# Nanobody substitutions at a surface of bacterial coronafacic acid synthetase

The nanobody covers a largely hydrophobic surface on a bacterial coronafacic acid synthetase sequence, formed by helices and loops and bordered by acidic residues. All structures and binding effects described here are predicted by computation, and none is measured.

Target sequence: MTMQSDKQSVIERIKKIVATQLDVDIPIDQIGNEDGFLSAIGVDSIGFIELRYQCEAEFDIKVKDEDFTPKNFLNCETLSAFILGKKETSKI

Starting nanobody sequence: QVQLQESGGGLVQAGGSLRLSCAASGRTSRIMAMGWFRQAPGKEREFVAAVGTVFPETYYADSVKGRFTISRDNAKNTVFLQMNSLKPEDTAVYYCAGSRIYDGLGSESAYAYWGKGTQVTVSS

This is the structural model for those sequences.
Amino acid sequence: MTMQSDKQSVIERIKKIVATQLDVDIPIDQIGNEDGFLSAIGVDSIGFIELRYQCEAEFDIKVKDEDFTPKNFLNCETLSAFILGKKETSKI
Amino acid sequence: QVQLQESGGGLVQAGGSLRLSCAASGRTSRIMAMGWFRQAPGKEREFVAAVGTVFPETYYADSVKGRFTISRDNAKNTVFLQMNSLKPEDTAVYYCAGSRIYDGLGSESAYAYWGKGTQVTVSS
């Protein structure tokens, strides 16, 4: 499994969370990797809190308040990069 | 829609303290940040402070840093501005504002929702 394959798998799992658990009205196949969660997809304040919790559960990571930032939670691309970084650190 | 209601304004002597509250009601899940602006007579409205409703970042104008503290209670959709060491220059109408974004929060243009304002008067 390559780093690109792992990232695409993480992105697909994020898209499933977004499409099925955040009360957004968007089909999973219409979510682009660089579509902004707020600006393009319409995730609201409640949805961001739920996204944080669902990512912790799905990927077995802790999202500290200092990491719960607009930059990390911008889109599937940035969020997947953050998640992969956390999983790498957690293995140490 | 969204309604913003300020409270806690009044008359206070220089060096005193005052705590402003802003309660948001209606469809508040679109509010990503809340902030305070103020306008003295004959002056442009200016940024005071802002806080995110989701992401825990606070922002302050240089003129109030160290004296004012913004905080929030998201369970009640309420934001507070604790104003200490008040000066006559702090006399203004203070407006609560809500933003659907979390960039550029020092600019009025970032804010979609506005309260009616509450008067703060600091006597010498």

Numbering is sequential along each chain and follows no antibody scheme. Initially, binder S29 and M32 in CDR1 lie against the target around S45, V54 and F55 in CDR2 reach toward target F68, and Y102 in CDR3 spans target L38 and P70. Each round modifies the parent, the best design so far.

## Round 1: S29M+V54T

Binder S29 hydrogen-bonds to target D44 and S45 and touches I46, while V54 rests on target S45 and F68. Introducing S29M+V54T lowers the predicted affinity. No reliable pose emerges, and the two effects cannot be separated. Methionine removes a hydroxyl, and threonine adds one where a methyl group was. The starting design remains the parent.

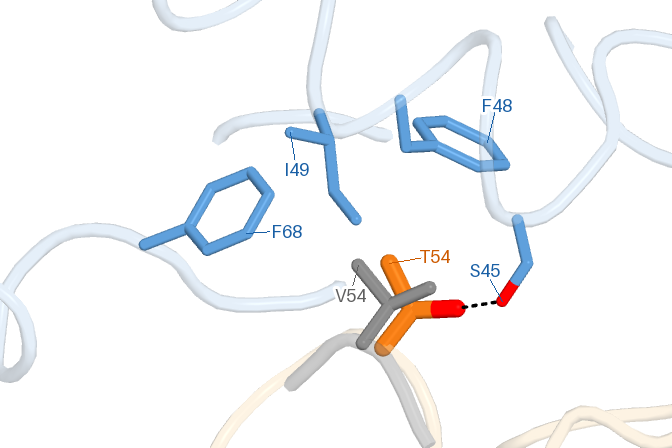
Binder V54T near target S45, F48, I49 and F68, with the old side chain gray, the new one orange and target residues blue. Each close-up shows one of several predicted models, with close polar atoms joined by dashes; only those that persist from model to model count as bonds in the text.

## Round 2: F55I

Binder F55 nestles among target F48, F68, T69, P70 and F73. The binder bearing F55I is predicted to engage the target far less tightly than the parent, and its placement is uncertain. Isoleucine is hydrophobic, but its short, branched shape probably cannot replace a flat ring among aromatic neighbors.

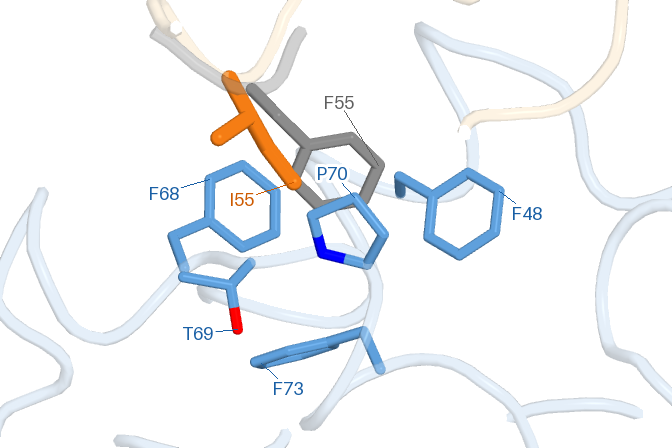
F55I with target F48, F68, T69, P70 and F73.

## Round 3: I31S+F55Q

Binder I31 only grazes target S45, whereas F55 occupies the aromatic patch. The computed verdict on I31S+F55Q is a greatly impaired binder, without a dependable pose. A polar amide amid phenylalanines is the likelier cause, although I31S may contribute.

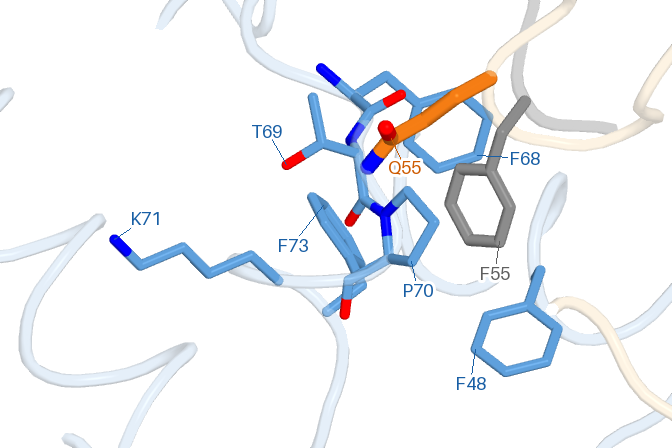
F55Q, overlaid on the parent's pose, near target F48, F68, P70 and F73.

## Round 4: F55D

This substitution replaces the binder ring lying against target F48, F68 and F73 with a short acid. Our model estimates that F55D sharply diminishes binding, and it cannot settle on a pose. Shielding a carboxylate from water on a nonpolar surface is presumably costly.

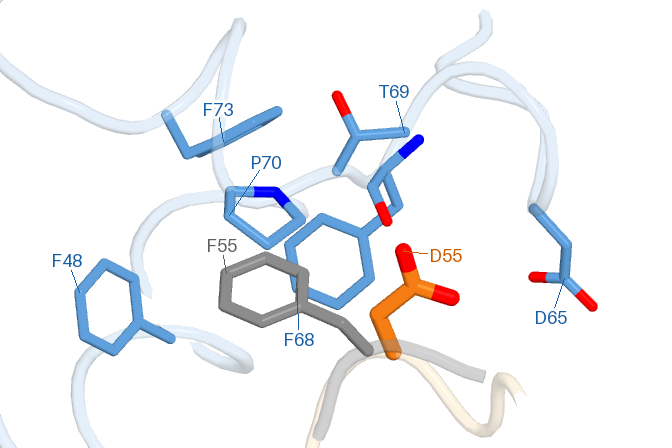
F55D, overlaid on the parent's pose, near target F48, D65, F68 and F73.

## Round 5: S29H+Y102S

Binder S29 sits against target D44, S45 and I46, and Y102 covers target L38 and P70. Predicted binding under S29H+Y102S is impaired, with no trustworthy pose. Serine may be too small and polar to cover that leucine and proline, but this pair alone cannot assign the loss.

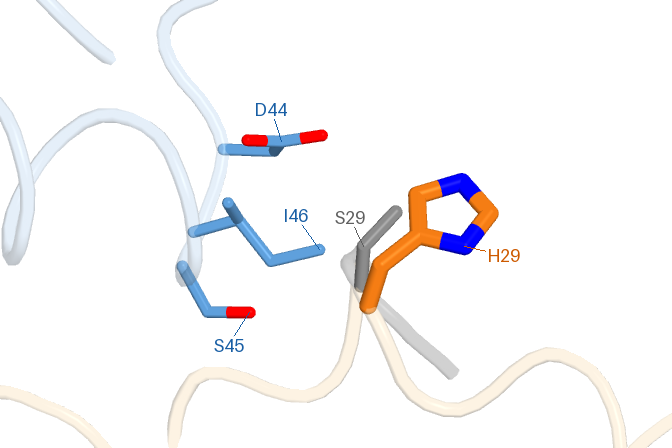
S29H beside target D44, S45 and I46.

## Round 6: I31Y+M32F

Binder I31 makes little contact, while M32 lies across target L38, S45 and F48. Bearing I31Y+M32F, the binder is expected to bind less strongly, and its position is unresolved. A rigid ring may fit poorly where flexible methionine adapts, though either substitution could be responsible.

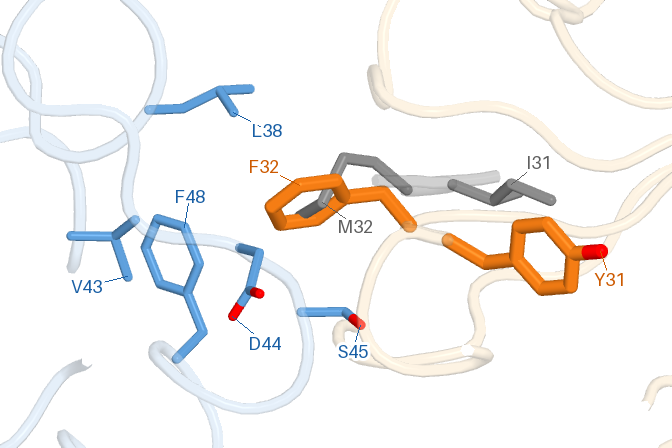
I31Y+M32F near target L38, V43, D44, S45 and F48.

## Round 7: Y102K

Binder Y102 lays its ring on target L38 and P70. Introducing Y102K reduces the computed affinity and leaves the pose in doubt. Lysine has a hydrocarbon stem, but its charged tip probably suits these nonpolar partners poorly.

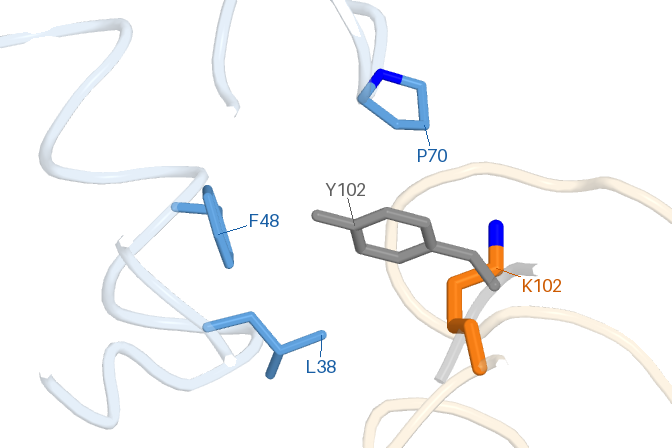
Y102K with target L38, F48 and P70.

## Round 8: S29H

Binder S29 hydrogen-bonds to target D44 and, through backbone atoms, to S45. The binder bearing S29H alone is predicted to engage the target about as tightly as the parent, which is kept. Histidine loses the D44 hydrogen bond but preserves the S45 bonds and the contact with D44 and I46. The serine hydroxyl thus seems dispensable, which points to Y102S as the liability in round 5.

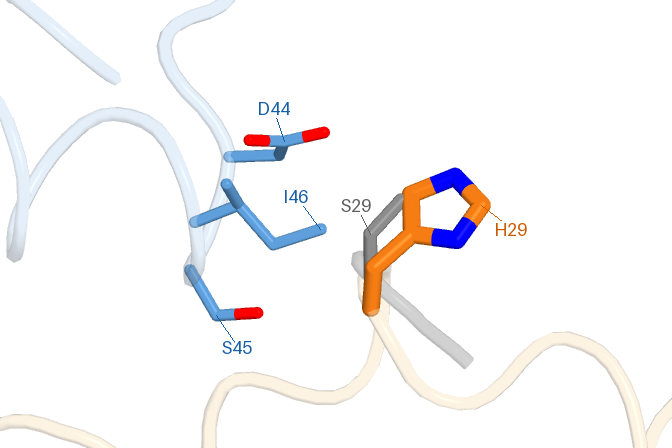
S29H on its own, beside target D44, S45 and I46.

## Round 9: V54Q

Binder V54 touches target S45 and F68. The predicted verdict on V54Q is a much weaker binder, with no well-defined pose. Glutamine is longer and more polar than valine and may crowd a confined site.

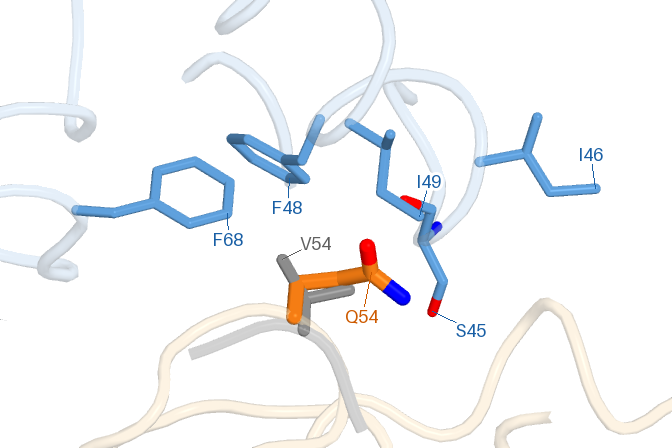
V54Q among target S45, I46, F48, I49 and F68.

## Round 10: F55G

Glycine removes the binder side chain that contacts target F48, F68, T69, P70 and F73. Our model estimates that F55G greatly diminishes binding, and it offers no reliable placement. Since no charge or bulk is added, the missing ring probably explains the loss, perhaps along with a looser loop.

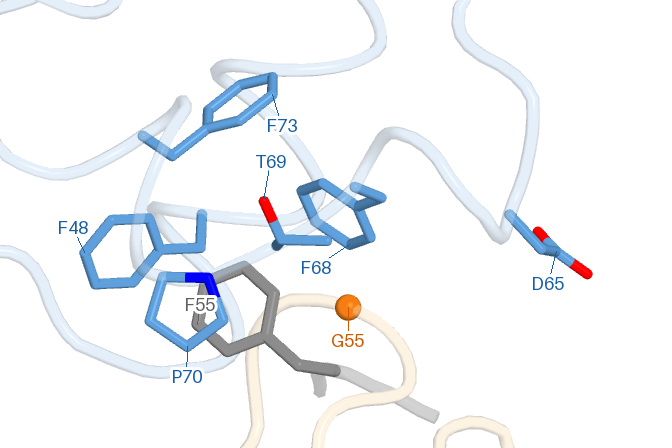
F55G near target F48, F68, T69, P70 and F73.

## Round 11: F55E

Glutamate, which reaches farther than aspartate, replaces binder F55 against the same target patch. Computed binding under F55E is severely impaired, and the pose is uncertain. The extra length apparently cannot offset a charge among aromatic rings, so the starting design is still the parent.

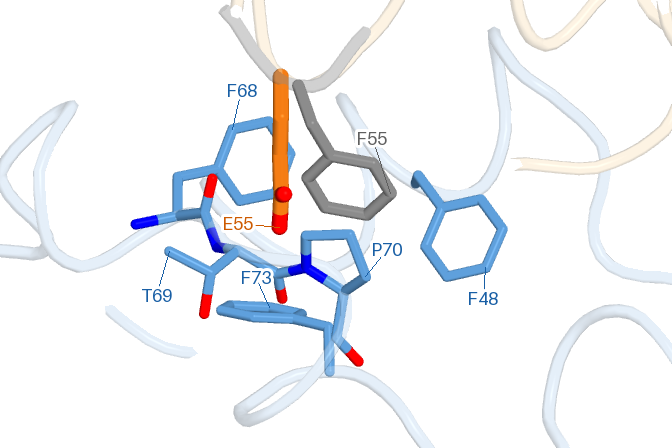
F55E, overlaid on the parent's pose, near target F48, F68, P70 and F73.

## Round 12: G52Y+E57Q

Binder G52 and E57, both in CDR2, have no persistent contact with the target. Bearing G52Y+E57Q, the binder is predicted to bind far more strongly and becomes the parent.

Y52 rests on target P70, while Q57 touches target T69 and hydrogen-bonds to the backbone of D65 and F68. Aromatic rings pair well with proline, and an amide can donate hydrogen bonds that glutamate cannot, while also removing a negative charge near D65. Either substitution may account for the gain. Elsewhere, binder V54 trades target F68 for I49, P56 picks up F68, and S29 loses its hydrogen bond to D44.

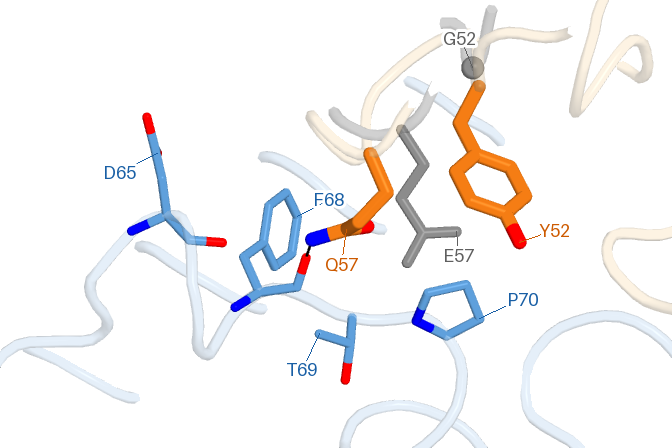
G52Y+E57Q with target D65, F68, T69 and P70.

## Round 13: V54A

Binder V54 now contacts target S45 and I49. Introducing V54A greatly raises the predicted affinity, and the substitution is carried forward. Alanine keeps only the S45 contact, but binder T53 gains a hydrogen bond to target S45 and Y102 reaches F48. A smaller side chain may let the loop seat better, consistent with the earlier losses for variants carrying threonine or glutamine here.

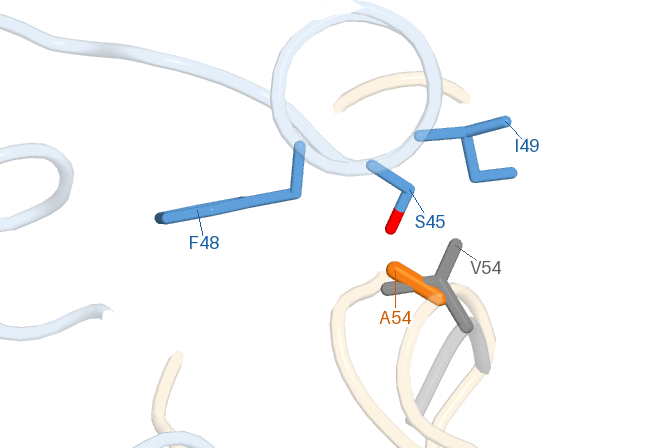
V54A with target S45, F48 and I49.

## Round 14: Y102L

Binder Y102 touches target L38, F48 and P70. The binder bearing Y102L is expected to engage the target more tightly than the parent, and it becomes the new parent. Leucine retains L38 and P70 but gives up F48. Binder A54 now reaches target I49, and T53 exchanges its S45 hydrogen bond for simple contact. Taken with the serine and lysine variants, this suggests that the site prefers a nonpolar side chain and needs no ring.

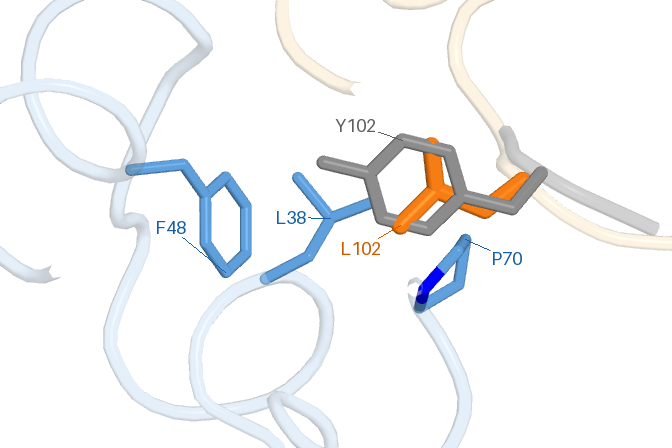
Y102L with target L38, F48 and P70.

## Round 15: Y52S

Binder Y52 leans on target P70. The computed verdict on Y52S is an impaired binder, so tyrosine stays. Serine makes no lasting contact. Binder M32 loses target S45, A54 loses I49, and T53 reverts from packing against S45 to hydrogen-bonding with it. The ring appears both to cover P70 and to steady neighboring contacts, supporting a role for it in the round 12 gain.

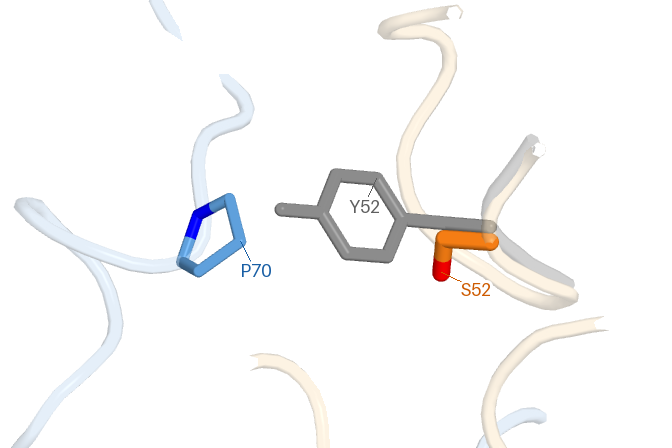
Y52S beside target P70.

## Round 16: P56S

Binder P56 contacts target D65 and F68. Our model estimates that P56S diminishes binding, and the parent is retained. Serine keeps D65 but loses F68, and binder T53 again switches to a hydrogen bond with target S45. Proline probably supplies both nonpolar surface and loop rigidity.

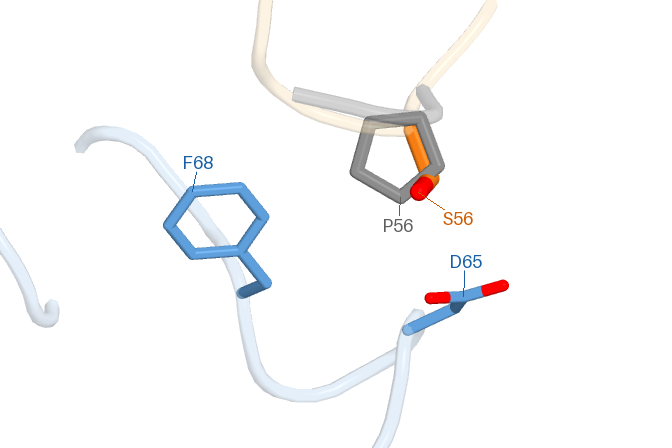
P56S with target D65 and F68.

## Round 17: S29E+Y52E

Binder S29 by now only brushes target D44, while Y52 covers P70. Predicted binding under S29E+Y52E is heavily impaired, and neither substitution is kept. E29 lies against target D44, and E52 scarcely reaches P70. Binder T53 and A54 lose their packing on target S45 and I49, respectively, and Q57 loses its bond to the D65 backbone. Repulsion between acids and loss of the ring may both contribute.

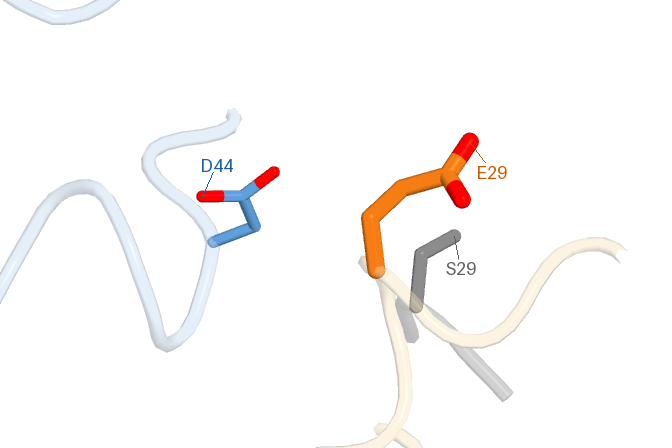
S29E beside target D44.

## Round 18: I31L

Binder I31 makes only glancing contact with target S45. Bearing I31L, the binder is predicted to bind with roughly unchanged strength, and the parent stands. L31 forms a backbone hydrogen bond with target S45, and binder T53 swaps packing for a hydrogen bond to the same residue. The side chain at 31 seems peripheral, which would explain the indifference.

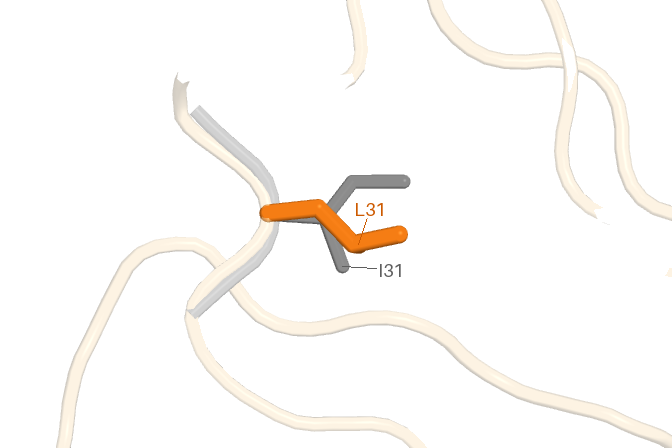
I31L, with no target residue close enough to be drawn.

## The final design and the target's preferences

The best design is the round 14 variant, G52Y+V54A+E57Q+Y102L. It is predicted to bind far more strongly than the starting nanobody, with a confidently modelled interface.

Final nanobody sequence: QVQLQESGGGLVQAGGSLRLSCAASGRTSRIMAMGWFRQAPGKEREFVAAVYTAFPQTYYADSVKGRFTISRDNAKNTVFLQMNSLKPEDTAVYYCAGSRILDGLGSESAYAYWGKGTQVTVSS

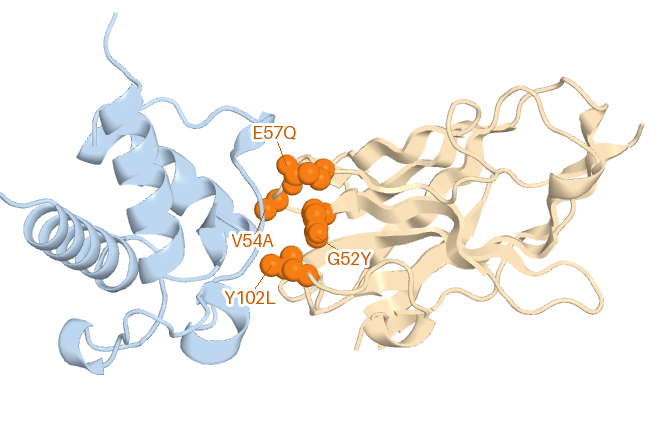
The final complex, with the target pale blue, the binder pale orange and side chains that differ from the start as orange spheres.

The predictions favor an interface carried mainly by CDR2. Its anchor is binder F55, set among target F48, F68, T69, P70 and F73, and every variant replacing it fares far worse. Around it, they favor tyrosine at binder 52 over target P70, a small alanine at 54 beside target S45 and I49, and proline at 56 against target F68. Glutamine at 57 bonds to the target backbone at D65 and F68, although its effect is never isolated.

Outside CDR2, leucine at binder 102 suits target L38 and P70. Binder M32 covers target L38, D44, S45 and F48 and is best retained, on the limited evidence of one paired substitution. Binder positions 29 and 31 tolerate histidine and leucine, respectively, without benefit.

The predictions disfavor charged or polar side chains at binder 55 and 102, a long polar one at 54, loss of the ring at 52 or 56 and, less certainly, an acid facing target D44. Extra hydrogen bonds are a poor guide by themselves, since the bond from binder T53 to target S45 appears in improved, equivalent and impaired variants alike.